Our target is a Cupin type-2 domain-containing protein from Pseudomonadota.

Here is its sequence: MTDICTTSGKLLTPLPDASGGEVFTELLRRPGCRIERIVSHGQTTPQETPYLQAHDEWVMVLSGRARVVVHDQEVALAPGDDLLIPAHTPHWVSFTDLDHATVWLAIHLGEADAAV

And here is the 94-residue minibinder we start from: NTIRIYLVSISEKDGVISMRLPVEVIDDGGKQHIYYANVYVAYNEGTEEILGMEVELEEPIEDPRVRAKALRKVRDQAELYHKYYTEKLRKARQ

Predicted complex (target, then binder):
């Protein structure tokens, strides 16, 4: 009684307005896997307060452009480029395009659900 | 509800790491609300073992199920940042 129907959609049109902040949309959640679309418009992450997770994240740019710093290396991401960020790896976003929305697809693997 | 935890500040003084963590709660209808948690982690400076942790929400989360989940995620995230930050401090002393 928990079946999921086949669905289809468009990830790149229409886009929410991210000029005031990044917009996260959950696309899929299954045990051990969470997939979301992220829309950025110039937002960055301060190096002093990086993202840090206990699970793997595979992220890719579908539209726009961005740069992500992992360890000491800045990685430029254009549409079709991807980056696998292993668990326990601090990372931060050093650039997202100011003139056009950047659309990311992020796949979170091995994320544990917290019990209530 | 979907809960995301971020970091806006982290510092250390006298064996206590202080963090301010935004807690983004997105309900099943897609509406978001941002809370802030202040976390204080007392630790042994020699072993880096956590000795205690205090979590204070700046504003209450009214739904008790959401509050319990948020607080657990905040504690888990603070442990990750404690390990990261103590390693960073240790490397800076070399």

Every structure and outcome I describe is a prediction model's view of the interface, not a laboratory measurement.

We begin with K69L and L80F, both in the binder's helix. After these mutations, the predicted affinity for the target is far lower. L80 normally rests against target L52, Q53 and A54, while K69 only grazes target A114, but this mutant cannot be placed reliably at all. I suspect the bulk at position 80, though the mutations are not separated.

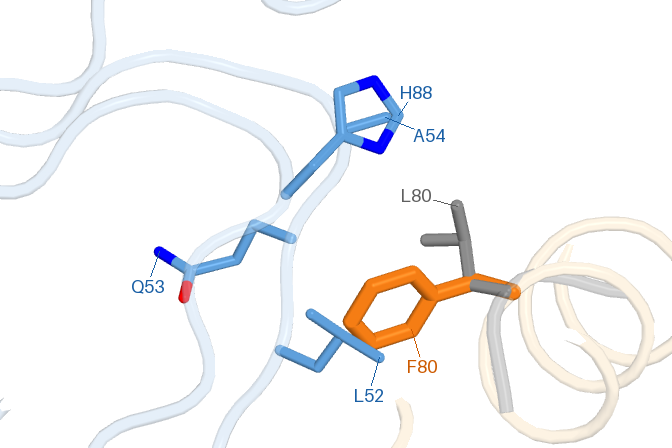
L80F is overlaid on the earlier pose near target L52, Q53, A54 and H88, with the old side chain gray, the new one orange and the target blue. The close-ups each come from a single predicted structure, whose polar contacts are dashed; some don't hold up in repeat predictions, and the text doesn't count them.

Next comes Y84S, further along the helix. Versus the running best, still our starting design, this mutant is probably a much weaker binder. The tyrosine lies against target P50, L52 and P90, and with serine no convincing complex emerges. A small polar group presumably cannot cover that nonpolar patch.

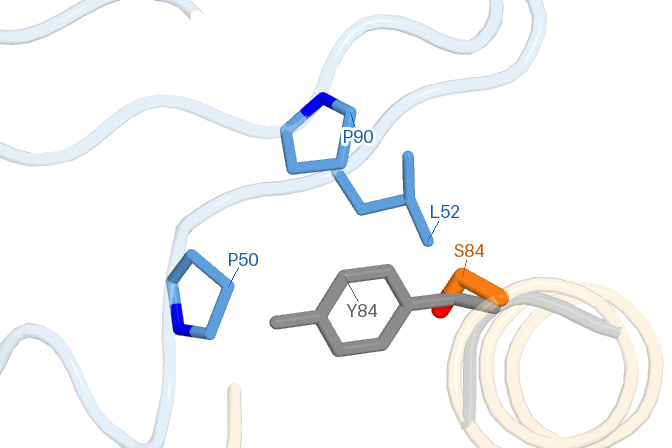
Y84S is overlaid on the earlier pose near target P50, L52 and P90.

Now take R4N with Y84L. The model says the pair greatly weakens the interface, leaving the binder's placement uncertain. R4, on the first strand, lies against target F24 and forms a salt bridge with target E36. Asparagine lacks that reach and charge, and leucine lacks the ring of Y84, so either loss could matter.

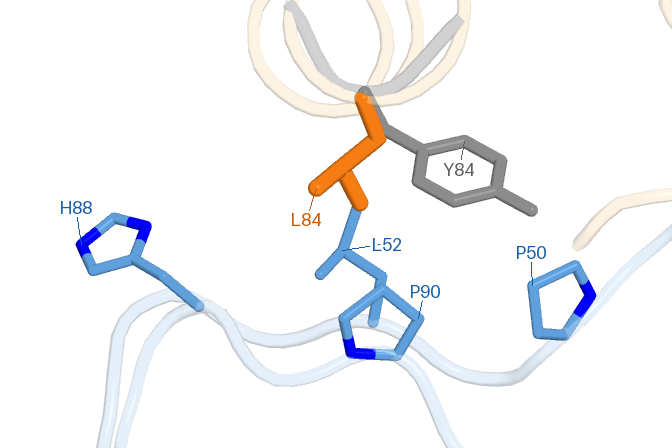
Y84L is overlaid on the earlier pose near target P50, L52, H88 and P90.

After the helix mutations K73M and Y84W, the predicted affinity is higher. Tryptophan meets the same target P50, L52 and P90, plausibly covering them better, while position 73 only brushes the target before and after. Binder K69 also gains a hydrogen bond to the backbone of target A114 and contact with target V116. We cannot divide the credit, and both mutations enter the running best.

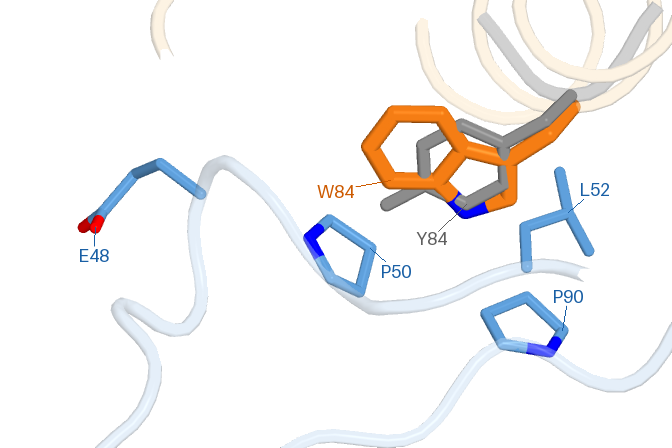
Y84W is shown with target E48, P50, L52 and P90.

Against that new running best, the L7S and K69F mutant is probably much the weaker binder. On the first strand, serine gives up leucine's contact with target T49. F69 lies against target D113, A114 and V116 but loses lysine's hydrogen bond. The binder shifts, and new hydrogen bonds from its N-terminal residues to target E22, F24 and T25 apparently do not compensate.

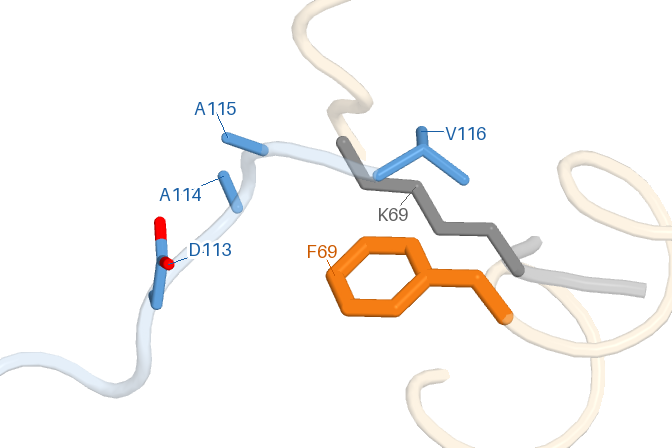
K69F is shown with target D113, A114, A115 and V116.

Now Y6M and E24L, on the binder's first and second strands. The model says they strengthen the interface. Methionine settles against target Y51, which tyrosine only skims in the running best. Leucine reaches target F24, where glutamate had no lasting contact. Both look like good nonpolar partners for an aromatic ring, though neither is tested alone. Binder I26 also joins in against target F24, and binder T2 and Q32 gain hydrogen bonds to target E26 and the target E22 backbone, respectively. We carry both mutations forward.

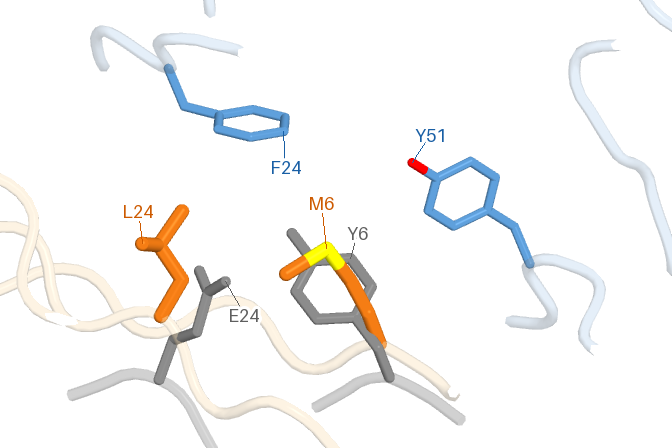
Y6M and E24L are shown with target F24 and Y51.

After L24V and Q32A, the computed affinity is lower. The shorter valine no longer reaches target F24, and binder I26 loses that ring too. On the third strand, alanine removes glutamine's hydrogen bonds to the backbone of target E22 and F24, along with its contact with target V23. A new hydrogen bond from binder T2 to target R29 seems too little in return.

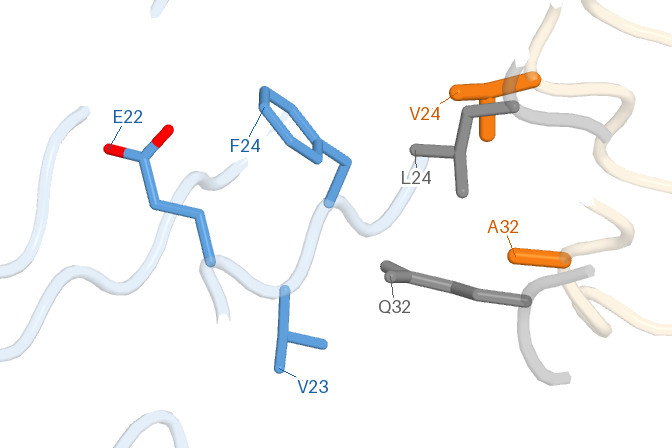
Q32A and L24V are shown with target E22, V23 and F24.

The next mutant combines I26L and W84L, and it probably binds far more weakly than the running best. There is no dependable complex to inspect. We have altered one partner of target F24 and removed the ring that covers target P50, L52 and P90. The result fits a need for an aromatic residue at 84, although I26L may contribute.

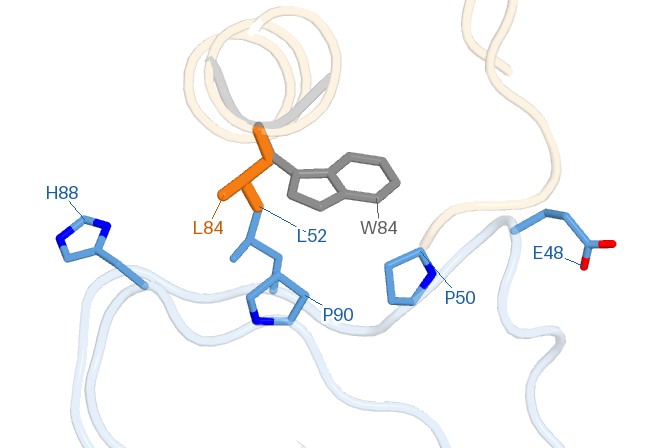
W84L is overlaid on the earlier pose near target E48, P50, L52, H88 and P90.

What about T2Y with R4F, on the first strand? The model says they weaken the interface. Position 2 trades its hydrogen bond to target E26 for bonds to target R34 and E36. F4 keeps contact with target F24 and adds target Y51, but cannot form the salt bridge. That loss may outweigh the added packing.

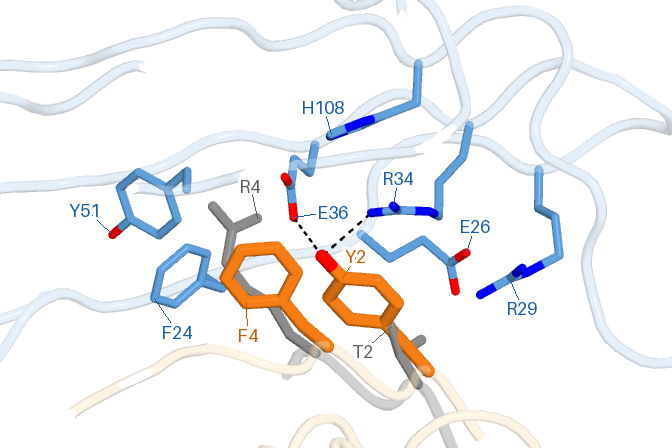
R4F and T2Y are shown with target residues including F24, E26, R34, E36 and Y51.

After K69A and H82F, both in the helix, the predicted affinity is about the same. Lysine lies along target A114, A115 and V116, whereas alanine keeps only V116. Position 82 has no regular partner on the target either way. The running best stands.

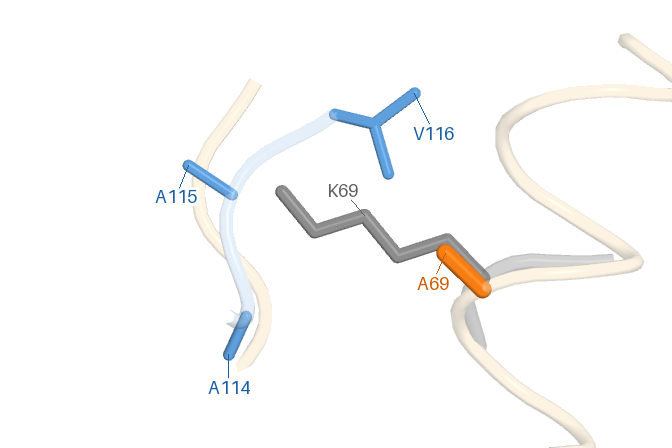
K69A is shown with target A114, A115 and V116.

With K69A alone, the mutant is probably about as good a binder as the running best, and we do not keep it. The contacts again shrink to target V116, suggesting that lysine's hold on the target's C-terminal tail adds little.

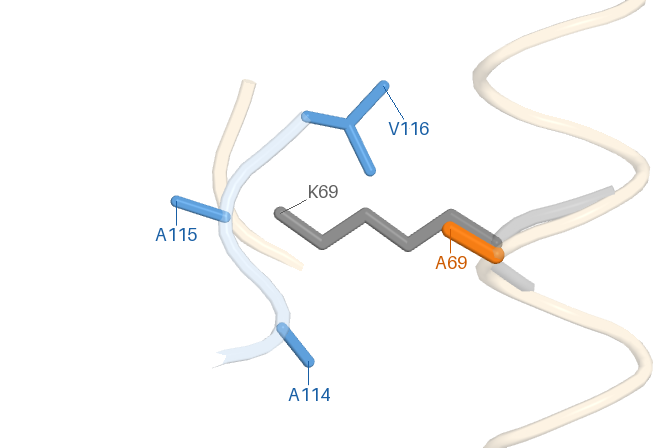
K69A alone is shown with target A114, A115 and V116.

Then D76E, which the model says leaves the interface essentially intact. This helix position keeps its charge and gains a methylene group, but neither acid consistently meets the target. We stay with aspartate.

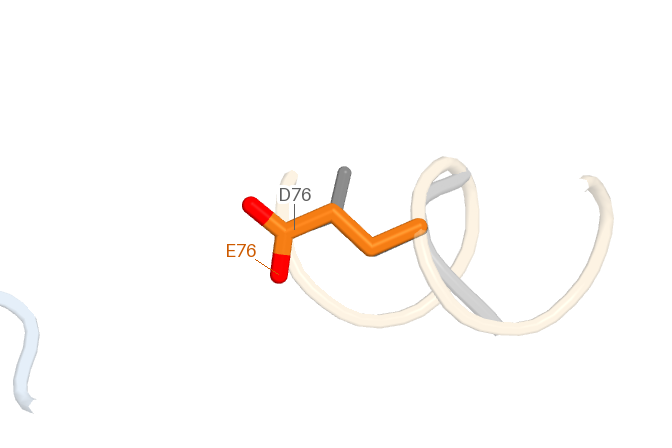
D76E is shown with no target residue close enough to draw.

After R4W, the predicted affinity is far lower. Tryptophan finds target R34, Q53 and H108, but gives up both target F24 and the salt bridge to target E36. This single mutation isolates position 4. Arginine's combination of packing and charge appears valuable, even with the positive target R34 nearby.

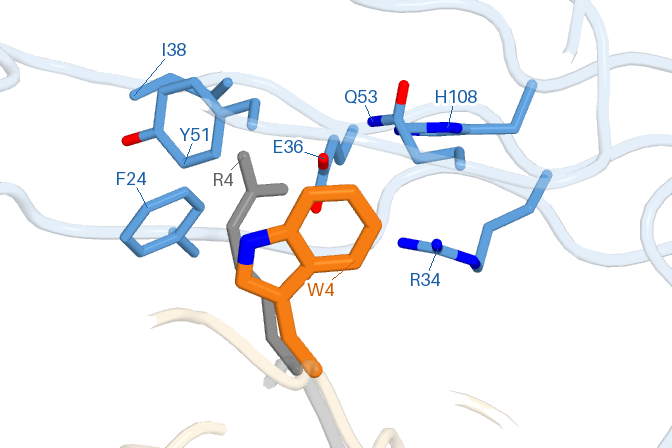
R4W is shown with target residues including F24, R34, E36, Q53 and H108.

On the binder's second strand we have P22Q. Versus the running best, this mutant is probably the stronger binder. The contacts do not explain why: neither residue steadily engages the target, and binder Q32 even loses contact with target V23. Replacing proline restores a backbone NH and might steady the strand, but that is conjecture. Q22 joins the running best.

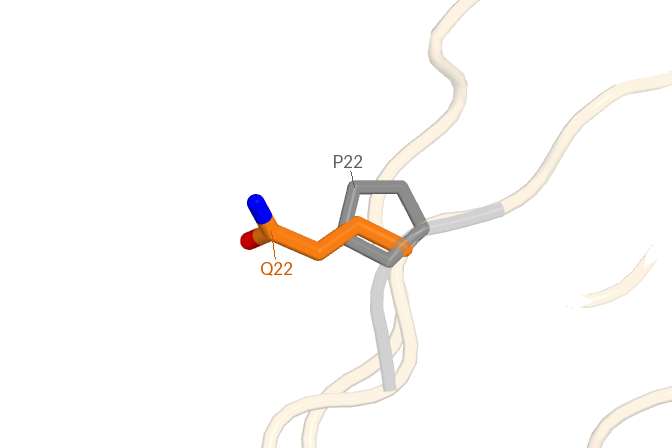
P22Q is shown with no target residue close enough to draw.

For N38H and G52D, on the third and fourth strands, the model says the interface stays much as it is. Neither position makes lasting contact with the target before or after, which fits the outcome. Neither mutation is kept.

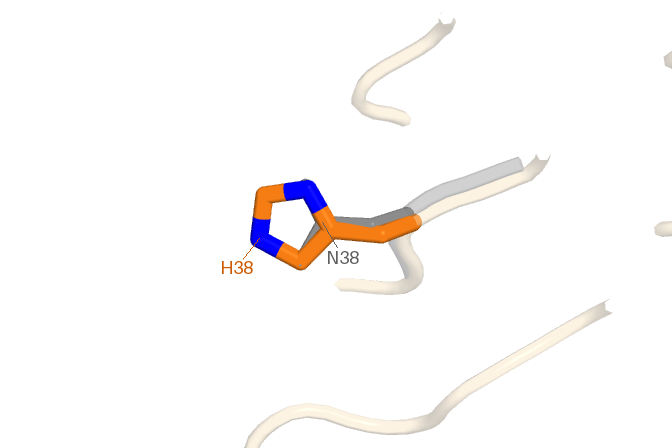
N38H is shown with no target residue close enough to draw.

After Q32M and L80F, the expected affinity is much lower. Methionine touches target V23 but cannot replace glutamine's hydrogen bonds to the target backbone. F80 keeps target L52 and A54 while exchanging target Q53 for H88. Both mutants containing L80F fare badly, so the ring may fit poorly, but each carries a second mutation.

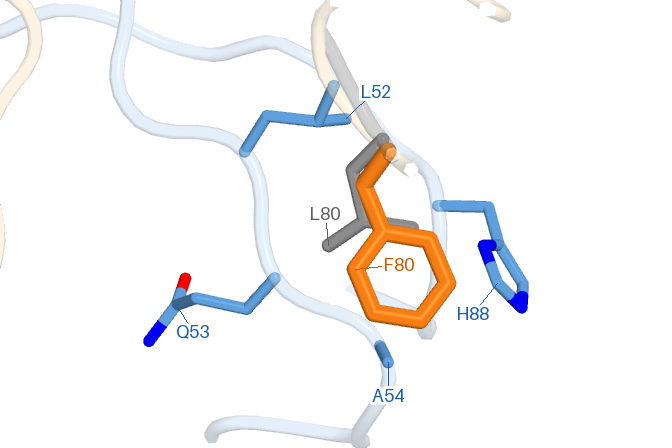
L80F is shown with target L52, Q53, A54 and H88.

The R65I mutant probably binds about as well as the running best. Neither side chain at this helix position holds on to the target, so the charge seems dispensable for binding. We leave arginine in place.

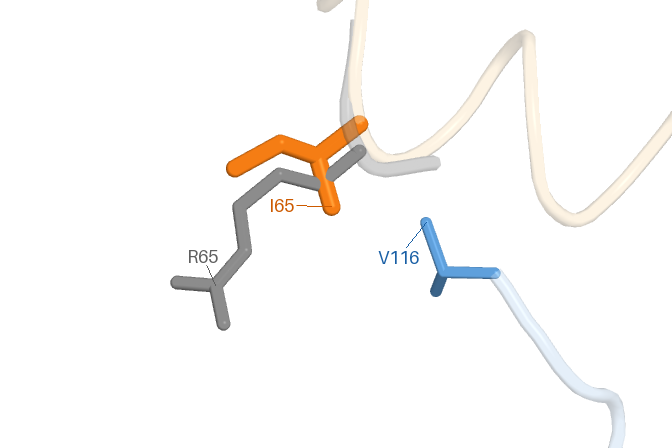
R65I is shown with target V116.

The best design overall therefore carries Y6M, P22Q, E24L, K73M and Y84W. It is predicted to bind far better than the start, with a confidently modelled interface.

Here is its sequence: NTIRIMLVSISEKDGVISMRLQVLVIDDGGKQHIYYANVYVAYNEGTEEILGMEVELEEPIEDPRVRAKALRMVRDQAELYHKWYTEKLRKARQ

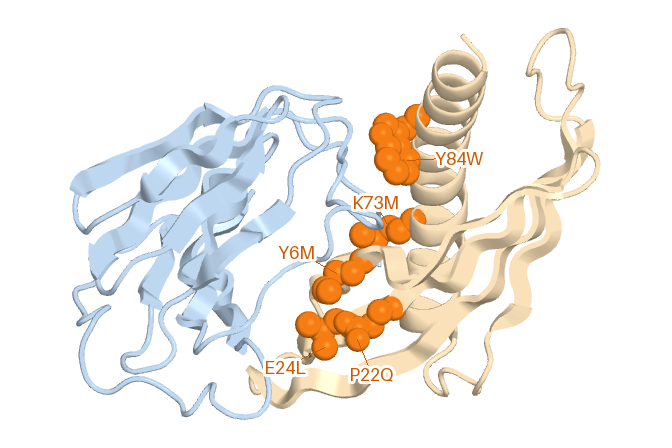
The whole final complex shows the target in pale blue and the binder in pale orange, with side chains that differ from the start as orange spheres.

So what does this target want from a binder? On the helix, the predictions favor a large aromatic residue at 84 over target P50, L52 and P90, and leucine at 80. Alongside them, binder Q77 and Y81 hydrogen-bond to the backbone of target L52 and P50, though neither is varied here.

On the strands, they favor nonpolar side chains with enough reach: M6 on target Y51, L7 on target T49, and L24 and I26 on target F24. They also favor specific polar partners, with R4 pairing with target E36, T2 bonding to target E26, and Q32 bonding to the backbone of target E22 and F24.

Binder positions 38, 52, 65, 76 and 82 tolerate the mutations tried, and 69 tolerates alanine. The predictions argue most directly against serine at 84 and tryptophan at 4. From paired mutations, they also caution against leucine at 84, phenylalanine at 4 or 80, shortening 7 or 24, and removing the amide at 32.